# Shaping a minibinder against a bacterial DUF4440 domain-containing protein

The target is a bacterial DUF4440 domain-containing protein.

Target sequence: MQQSEPSPADVAVLIALEEAMWRAETRFDPKFMQQHLAADFIELGRSGRRYSRAQCLAAPPQTIGCRLPLSNLELRLLDADTAQLLYDSIVTRETGELEYTHRSSLWTRTANGWVMRFHQGTPFVPDELNA

Starting binder: SENFEKEFEENFKKLKEYLKEVAKEYGVELDEKTLKRFKALFRPLLKYVMKEGFENFDKKDFAKEFQKVLQEHPGNISVDVIFAIAFAKWLQEQ

Predicted complex (target, then binder):
């Protein structure tokens, strides 16, 4: 059990990569996405829909109204080559309404860098809005 | 201070070699604007790691500091990935 805690180096790379997935210039760059999505990538979206790697790569470019930096970000090193990022996304819809989503991403280290293997979103309502 | 500025220039010179290597892999040209951004990102991170010690980082504190640095210097996110990878390589050599 020599790498249960992520190194600062891994933290820096994984944060930058995750946040790049939330910016249109990298999210819709085919080279970036092909490099950083695993061949068997799966997303379970906040809507409950399942998306494959091919579907994510084929998505048409659009604005992403996600607030950066990502809120409440935690990183867990599940083993030497597997990391989980947990955070909340805050997205502004076209109506102006804010969407709050708990997010989980799994990244694996390969010889060519980290690739995202899994992403999931779960809608939630922040506590201050429940008051 | 003069000691920090000397450390910054020496360490940025080392980081710059990793930045060139990684930028080439991503097909990104290192112009003056991009290098200026890399210096802006590196300065507060170097201060942080020197203050905490290169081996004694609390991972949660560092994650917050790294996000804060990226927020305070908004810009082209694709160069921020290049920076993060180069910074990781530099940090591993310390």
């Amino acid at each position: 059990m020599q790498q249960s805690e992520p190194s600062p180096a891994d933290v820096a790379v994984l944060i930058a990569l995750e946040e790049a997935m939330w910016r249109a210039e990298t999210r819709f760059d085919p080279k970036f996405m092909q490099q950083h999505l695993a061949a068997d990538f799966i997303e379970l979206g906040r809507s409950g829909r399942r998306y494959s790697r091919a579907q994510c790569l084929a998505a048409p470019p659009q604005t992403i109204g996600c607030r950066l930096p990502l809120s409440n970000l935690e990183l867990r090193l599940l083993d030497a080559d597997t990391a989980q990022l947990l955070y909340d996304s805050i997205v502004t819809r076209e109506t102006g309404e804010l969407e709050y989503t708990h997010r989980s991403s799994l990244w694996t280290r390969t010889a060519n860098g980290w690739v995202m293997r899994f992403h999931q979103g779960t809608p939630f309502v922040p506590d201050e809005l429940n008051a | 201070s003069e000691n920090f500025e000397k450390e910054f220039e020496e360490n940025f010179k080392k980081l710059k070699e990793y930045l060139k290597e990684v930028a080439k892999e991503y097909g990104v040209e290192l112009d003056e604007k991009t290098l200026k951004r890399f210096k802006a990102l590196f300065r507060p991170l170097l201060k942080y790691v020197m203050k905490e010690g290169f081996e004694n980082f609390d991972k949660k504190d560092f994650a917050k500091e790294f996000q804060k640095v990226l927020q305070e210097h908004p810009g082209n996110i694709s160069v921020d990935v290049i920076f993060a990878i180069a910074f990781a390589k530099w940090l591993q050599e310390q």

All structures and binding outcomes here are computed predictions, not measurements.

## Helix 3 and the target's loops

The first variant is Gln67Arg, in the binder's helix 3. Gln67 rests against target Ile15, Pro69 and Leu73, and hydrogen bonds to Glu19 and the backbone of Leu70. The modelled interface deteriorates. Arginine forms a salt bridge with Glu19 but loses Pro69, suggesting that the charge pair cannot make up for a poorer fit. The starting design remains the template, the best design so far and the basis for the next variant.

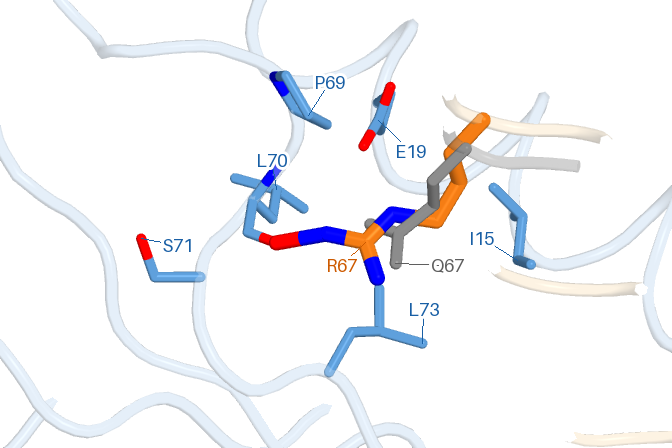
Gln67Arg, with the old side chain in gray, the new one in orange, and target residues including Ile15, Glu19, Pro69 and Leu73 in blue. Each close-up shows one of several predicted models, with close polar atoms joined by dashes; a bond that most other predictions lack is treated as absent in the text.

One turn along, Gln71Ile replaces a glutamine lying against target Pro69. Predicted binding is essentially unchanged, and the template stays. Isoleucine also reaches target Leu68, but the extra hydrophobic contact brings no evident benefit.

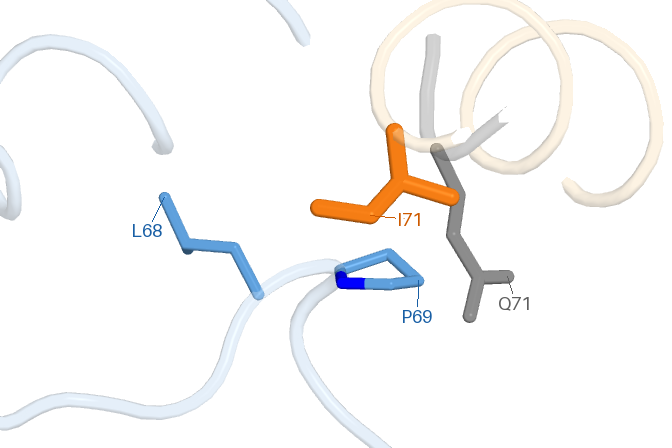
Gln71Ile beside target Leu68 and Pro69.

Lys59Ser shortens a side chain that touches target Pro6 from the start of helix 3. The modelled interface improves greatly, and this variant becomes the template. Serine keeps Pro6 and hydrogen bonds to target Glu5. Elsewhere, binder Lys60 gains a salt bridge with target Glu74, and binder Leu91 reaches target Ala9. A small polar residue may let this end of the helix settle more comfortably.

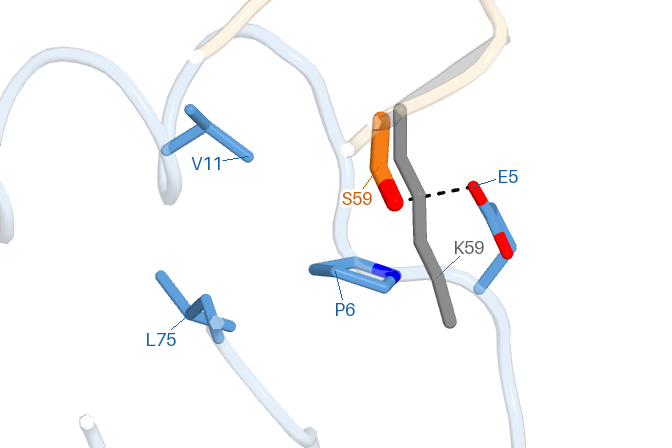
Lys59Ser with target Glu5, Pro6, Val11 and Leu75.

## The target's first helix and its surroundings

Phe66Val swaps out an aromatic ring in helix 3 that covers target Ala12 and Ile15. This variant is expected to be a weaker binder. Valine still touches both, but neighboring contacts shift and binder Lys60 loses its salt bridge. The smaller side chain probably fills this hydrophobic space less well.

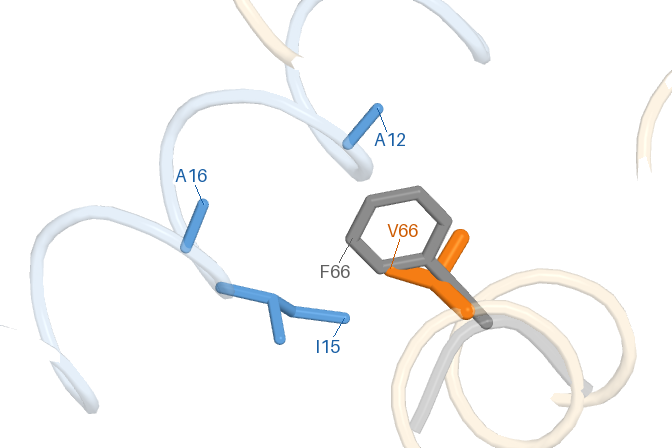
Phe66Val against target Ala12, Ile15 and Ala16.

In binder helix 4, Leu91Lys changes the residue that sits on target Pro8 and Ala9. The modelled interface deteriorates sharply. Lysine retains only Pro8, and its charge is likely a poor match for this nonpolar patch.

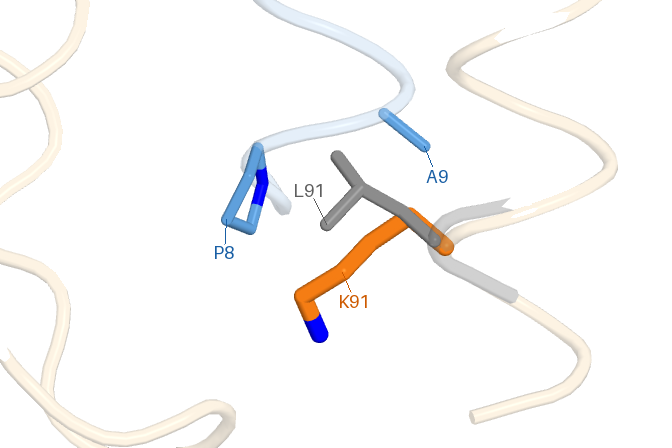
Leu91Lys near target Pro8 and Ala9.

Ile77Asp/Phe87Ile/Leu91Ile makes three substitutions along helix 4. In the template, Ile77 contacts target Arg23 and Glu25, Phe87 grazes target Ala12, and Leu91 meets target Pro8 and Ala9. A much weaker binder is expected, and no reliable bound arrangement emerges. Aspartate near Glu25 could be repelled, but no single substitution can be blamed.

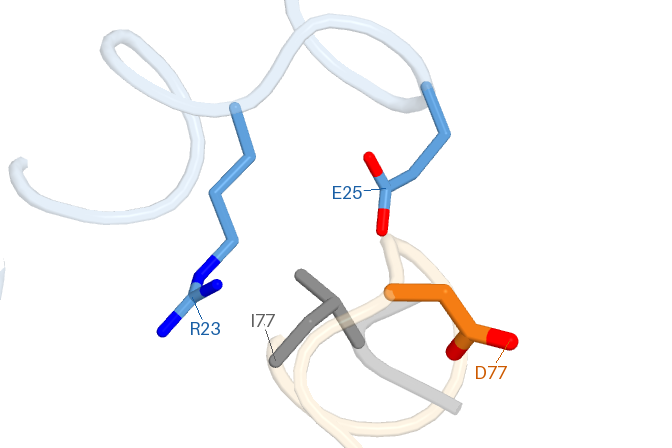
Ile77Asp near target Arg23 and Glu25, with the variant laid onto the template's pose.

Gln71Ile returns, now alongside Ser59, with the glutamine again resting on target Pro69. This time the modelled interface deteriorates. Isoleucine keeps Pro69 without adding target Leu68, and binder Lys60 parts from target Glu74. The contacts at position 71 itself do not explain the decline.

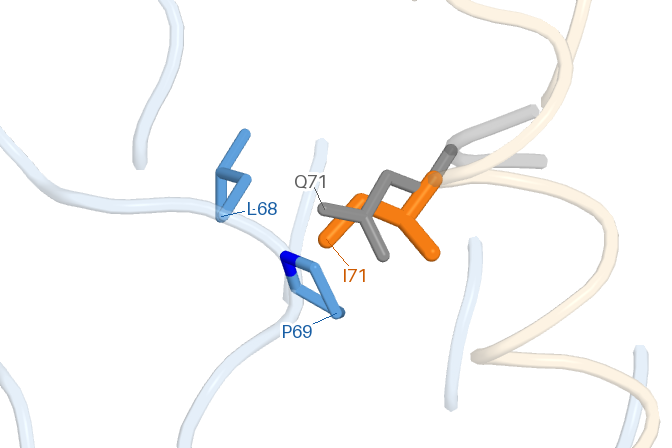
Gln71Ile next to target Leu68 and Pro69.

Ala84Val enlarges a helix 4 residue that only brushes target Ala12, Val13 and Ala16. The result is expected to be a far weaker binder. Valine presses against all three, while binder Val81 loses Ala16 and the binder's Lys60 salt bridge disappears. The added bulk may wedge the helices apart at the expense of other contacts.

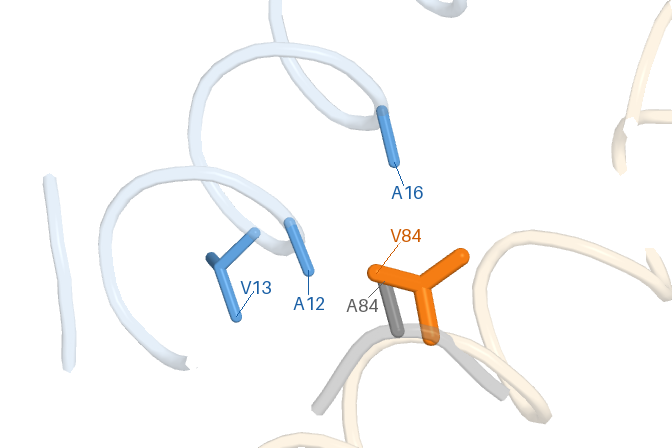
Ala84Val facing target Ala12, Val13 and Ala16.

## Around target Pro69

Gln67Arg is also tested with Ser59 present. Here Gln67 touches target Ile15 and Pro69 and hydrogen bonds to Glu19 and the Leu70 backbone. The modelled interface deteriorates markedly. Arginine holds Ile15 and the backbone bond, but loses Pro69 and makes no salt bridge. Binder Phe66 also slips off Ile15, hinting that the longer side chain disturbs nearby packing.

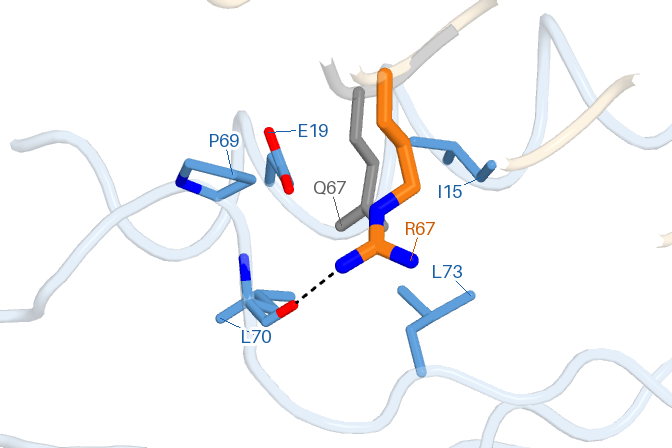
Gln67Arg among target Ile15, Glu19, Pro69, Leu70 and Leu73.

Gln71Lys puts a positive charge where glutamine meets target Pro69. The modelled interface is about as good as before, and the substitution is not carried forward. Lysine keeps the proline contact, probably through its hydrocarbon stem, much as glutamine does.

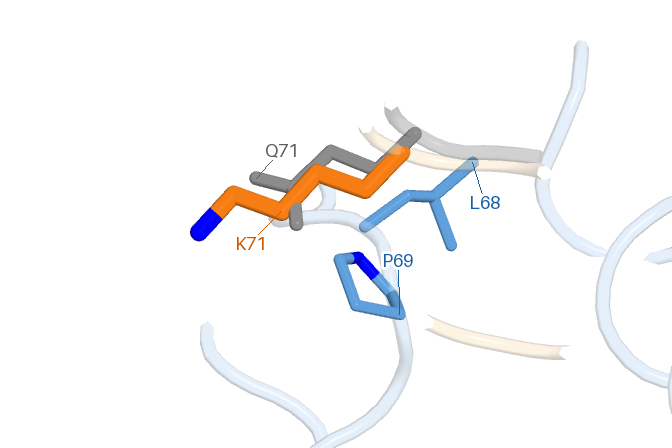
Gln71Lys alongside target Leu68 and Pro69.

Phe57Val/Gln67Arg/Leu91Ala replaces the glutamine that spans target Ile15, Glu19, Pro69 and Leu70, together with two binder residues that contact target Pro8, one in a loop and one in helix 4. Predicted binding is much weaker. Val57 keeps Pro8, Arg67 pairs with Glu19 but leaves Pro69, and Ala91 only skims target Ala9. Binder Ser59 and Lys60 lose their polar contacts too. Reduced packing around the two prolines is a plausible cause, though the effects cannot be separated.

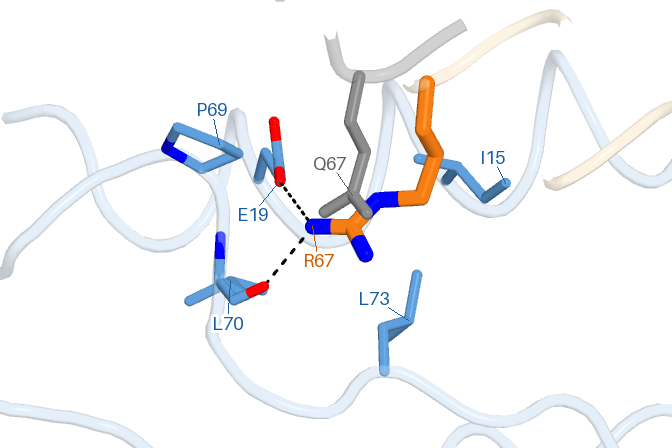
Gln67Arg within the triple variant, with target Ile15, Glu19, Pro69, Leu70 and Leu73.

## The binding face of helix 4

Ser78Leu changes a residue near the start of binder helix 4 that scarcely reaches target Thr26. This variant is expected to be a stronger binder and takes over as the template. Leucine settles against Thr26, binder Tyr26 and Val81 both gain contact with target Phe32, and binder Ile77 reaches target Glu19. The larger nonpolar side chain seems to help close up a hydrophobic cluster.

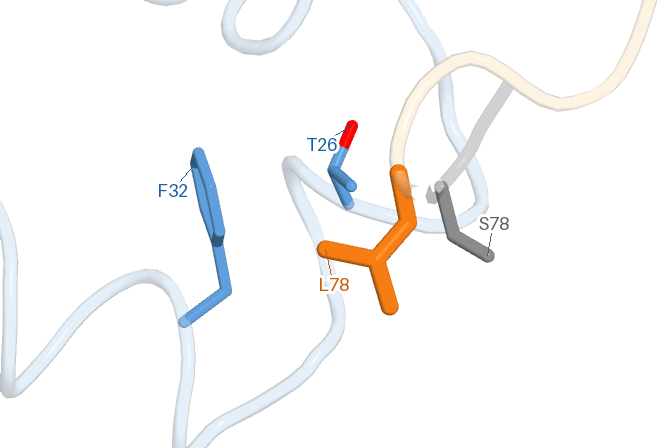
Ser78Leu near target Thr26 and Phe32.

Ala84Trp introduces a large aromatic ring where alanine now rests on target Ala12. The modelled interface deteriorates severely. Tryptophan lies against target Ala16 instead, binder Val81 loses that residue, and the contacts just gained by binder Tyr26 and Ile77 vanish. As with valine, there appears to be too little room between the helices.

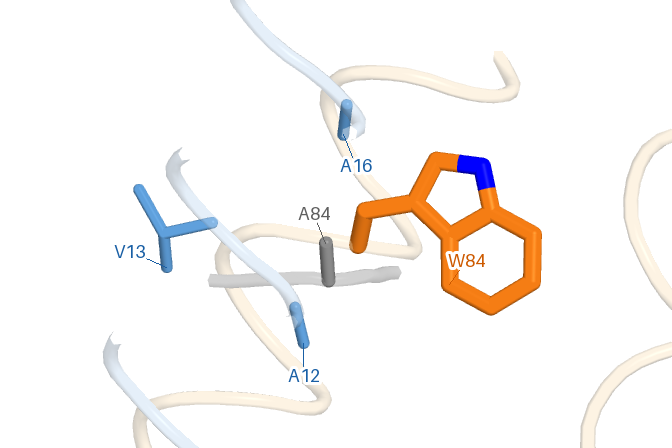
Ala84Trp opposite target Ala12, Val13 and Ala16.

Ser59Lys/Gln67Met/Ala84Ile alters the serine bonded to target Glu5, the glutamine bonded to target Glu19 and Leu70, and the alanine on target Ala12. The variant is expected to be a far weaker binder, and its placement on the target is too uncertain to read contacts from. Losing Ser59 and crowding position 84 would both fit the earlier results, but each substitution's share is unknown.

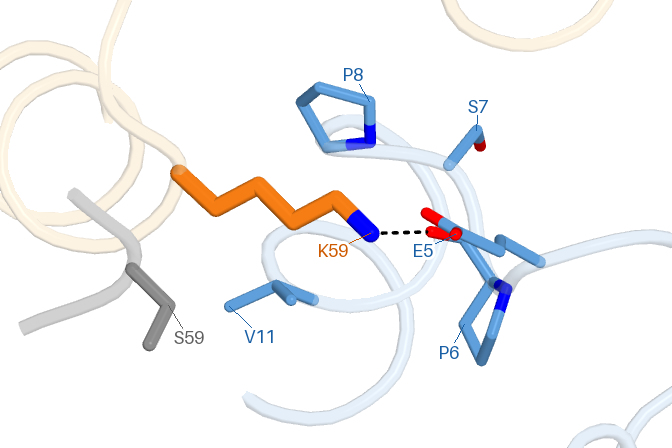
Ser59Lys with target Glu5, Pro6, Ser7, Pro8 and Val11.

Leu78Pro exchanges the leucine on target Thr26 for proline. Predicted binding falls steeply, with no dependable model of the complex. Proline has less reach than leucine and restricts the backbone, so it may both remove packing and distort the start of helix 4.

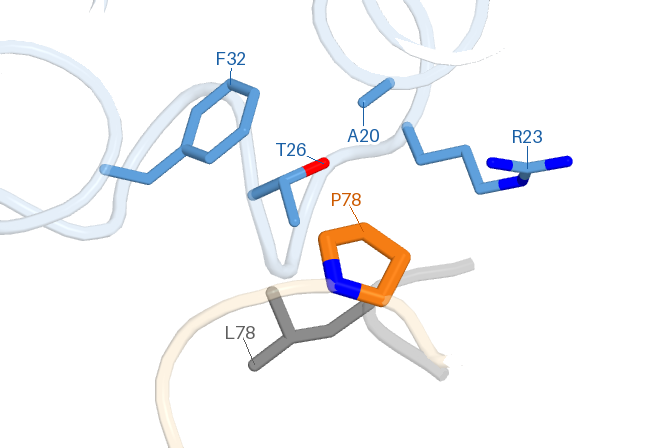
Leu78Pro with target Ala20, Arg23, Thr26 and Phe32.

## The start of helix 3 and the helix 1 contact

Phe57Val/Ala63Gln/Asp80Thr changes three parts of the binder. Phe57 in the loop sits on target Pro8, Ala63 in helix 3 grazes target Val11 and Ile15, and Asp80 in helix 4 brushes target Ala16. The modelled interface improves, and all three substitutions enter the template. Gln63 nestles among target Val11, Ile15, Leu73 and Leu75 and hydrogen bonds to the Leu73 backbone, while Val57 and Thr80 keep their predecessors' contacts. Binder Ser59 now bonds to the backbone of target Pro6, although binder Gln67 loses both its hydrogen bonds. Gln63 shows the most visible gain, but no variant isolates its effect.

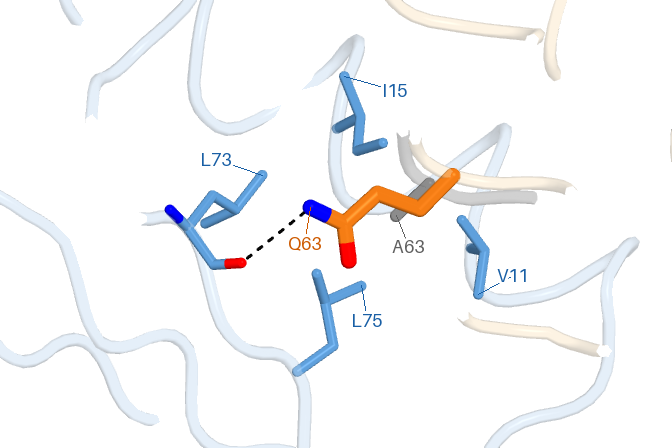
Ala63Gln among target Val11, Ile15, Leu73 and Leu75.

Tyr26Phe/Ser59Asp/Lys60Arg involves binder helices 1 and 3. Tyr26 touches target Phe32 and hydrogen bonds to Gln35 and His36, Ser59 bonds to target Glu5 and Pro6, and Lys60 now just skirts Glu5. A weaker binder is expected, so the template stays. Phe26 lies against Phe32 and His36 but lacks the hydroxyl for hydrogen bonding, Asp59 brings a negative charge close to Glu5, and Arg60 hardly meets target Glu74. Lost hydrogen bonds and charge repulsion may both contribute.

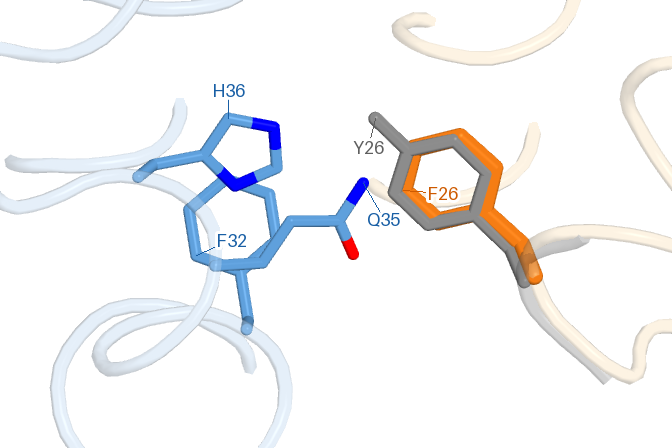
Tyr26Phe beside target Phe32, Gln35 and His36.

## The whole interface

The best design overall carries Phe57Val/Lys59Ser/Ala63Gln/Ser78Leu/Asp80Thr. Its interface is modelled with confidence, and it is expected to be a far stronger binder than the starting design.

Final binder: SENFEKEFEENFKKLKEYLKEVAKEYGVELDEKTLKRFKALFRPLLKYVMKEGFENVDSKDFQKEFQKVLQEHPGNILVTVIFAIAFAKWLQEQ

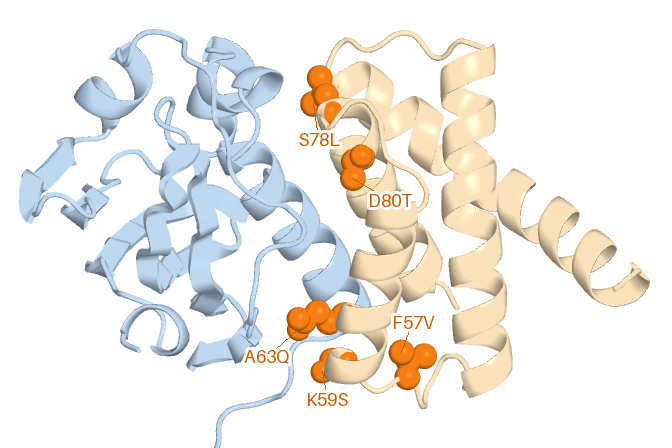
The final complex, with the target in pale blue, the binder in pale orange, and side chains that differ from the start as orange spheres.

The predictions favor a binder whose helices 3 and 4 cover the target's nonpolar stretch from Pro8 to Leu17 with side chains of matching size. That means a large ring at binder position 66, leucine rather than lysine at 91, and alanine at 84, supported by Phe62, Val81 and Ile85. Binder Ile77 and Leu78 extend this hydrophobic face toward target Thr26 and Phe32.

Around that face, the predictions prefer neutral polar residues: serine at binder position 59 beside target Glu5, and glutamine at 67 against target Ile15 and Pro69. Binder Gln63 and Tyr26 add hydrogen bonds, though their evidence comes only from combined substitutions. Position 71 gains nothing from isoleucine or lysine. The models argue against extra bulk at 84, arginine at 67, proline at 78, and lysine, or possibly aspartate, at 59.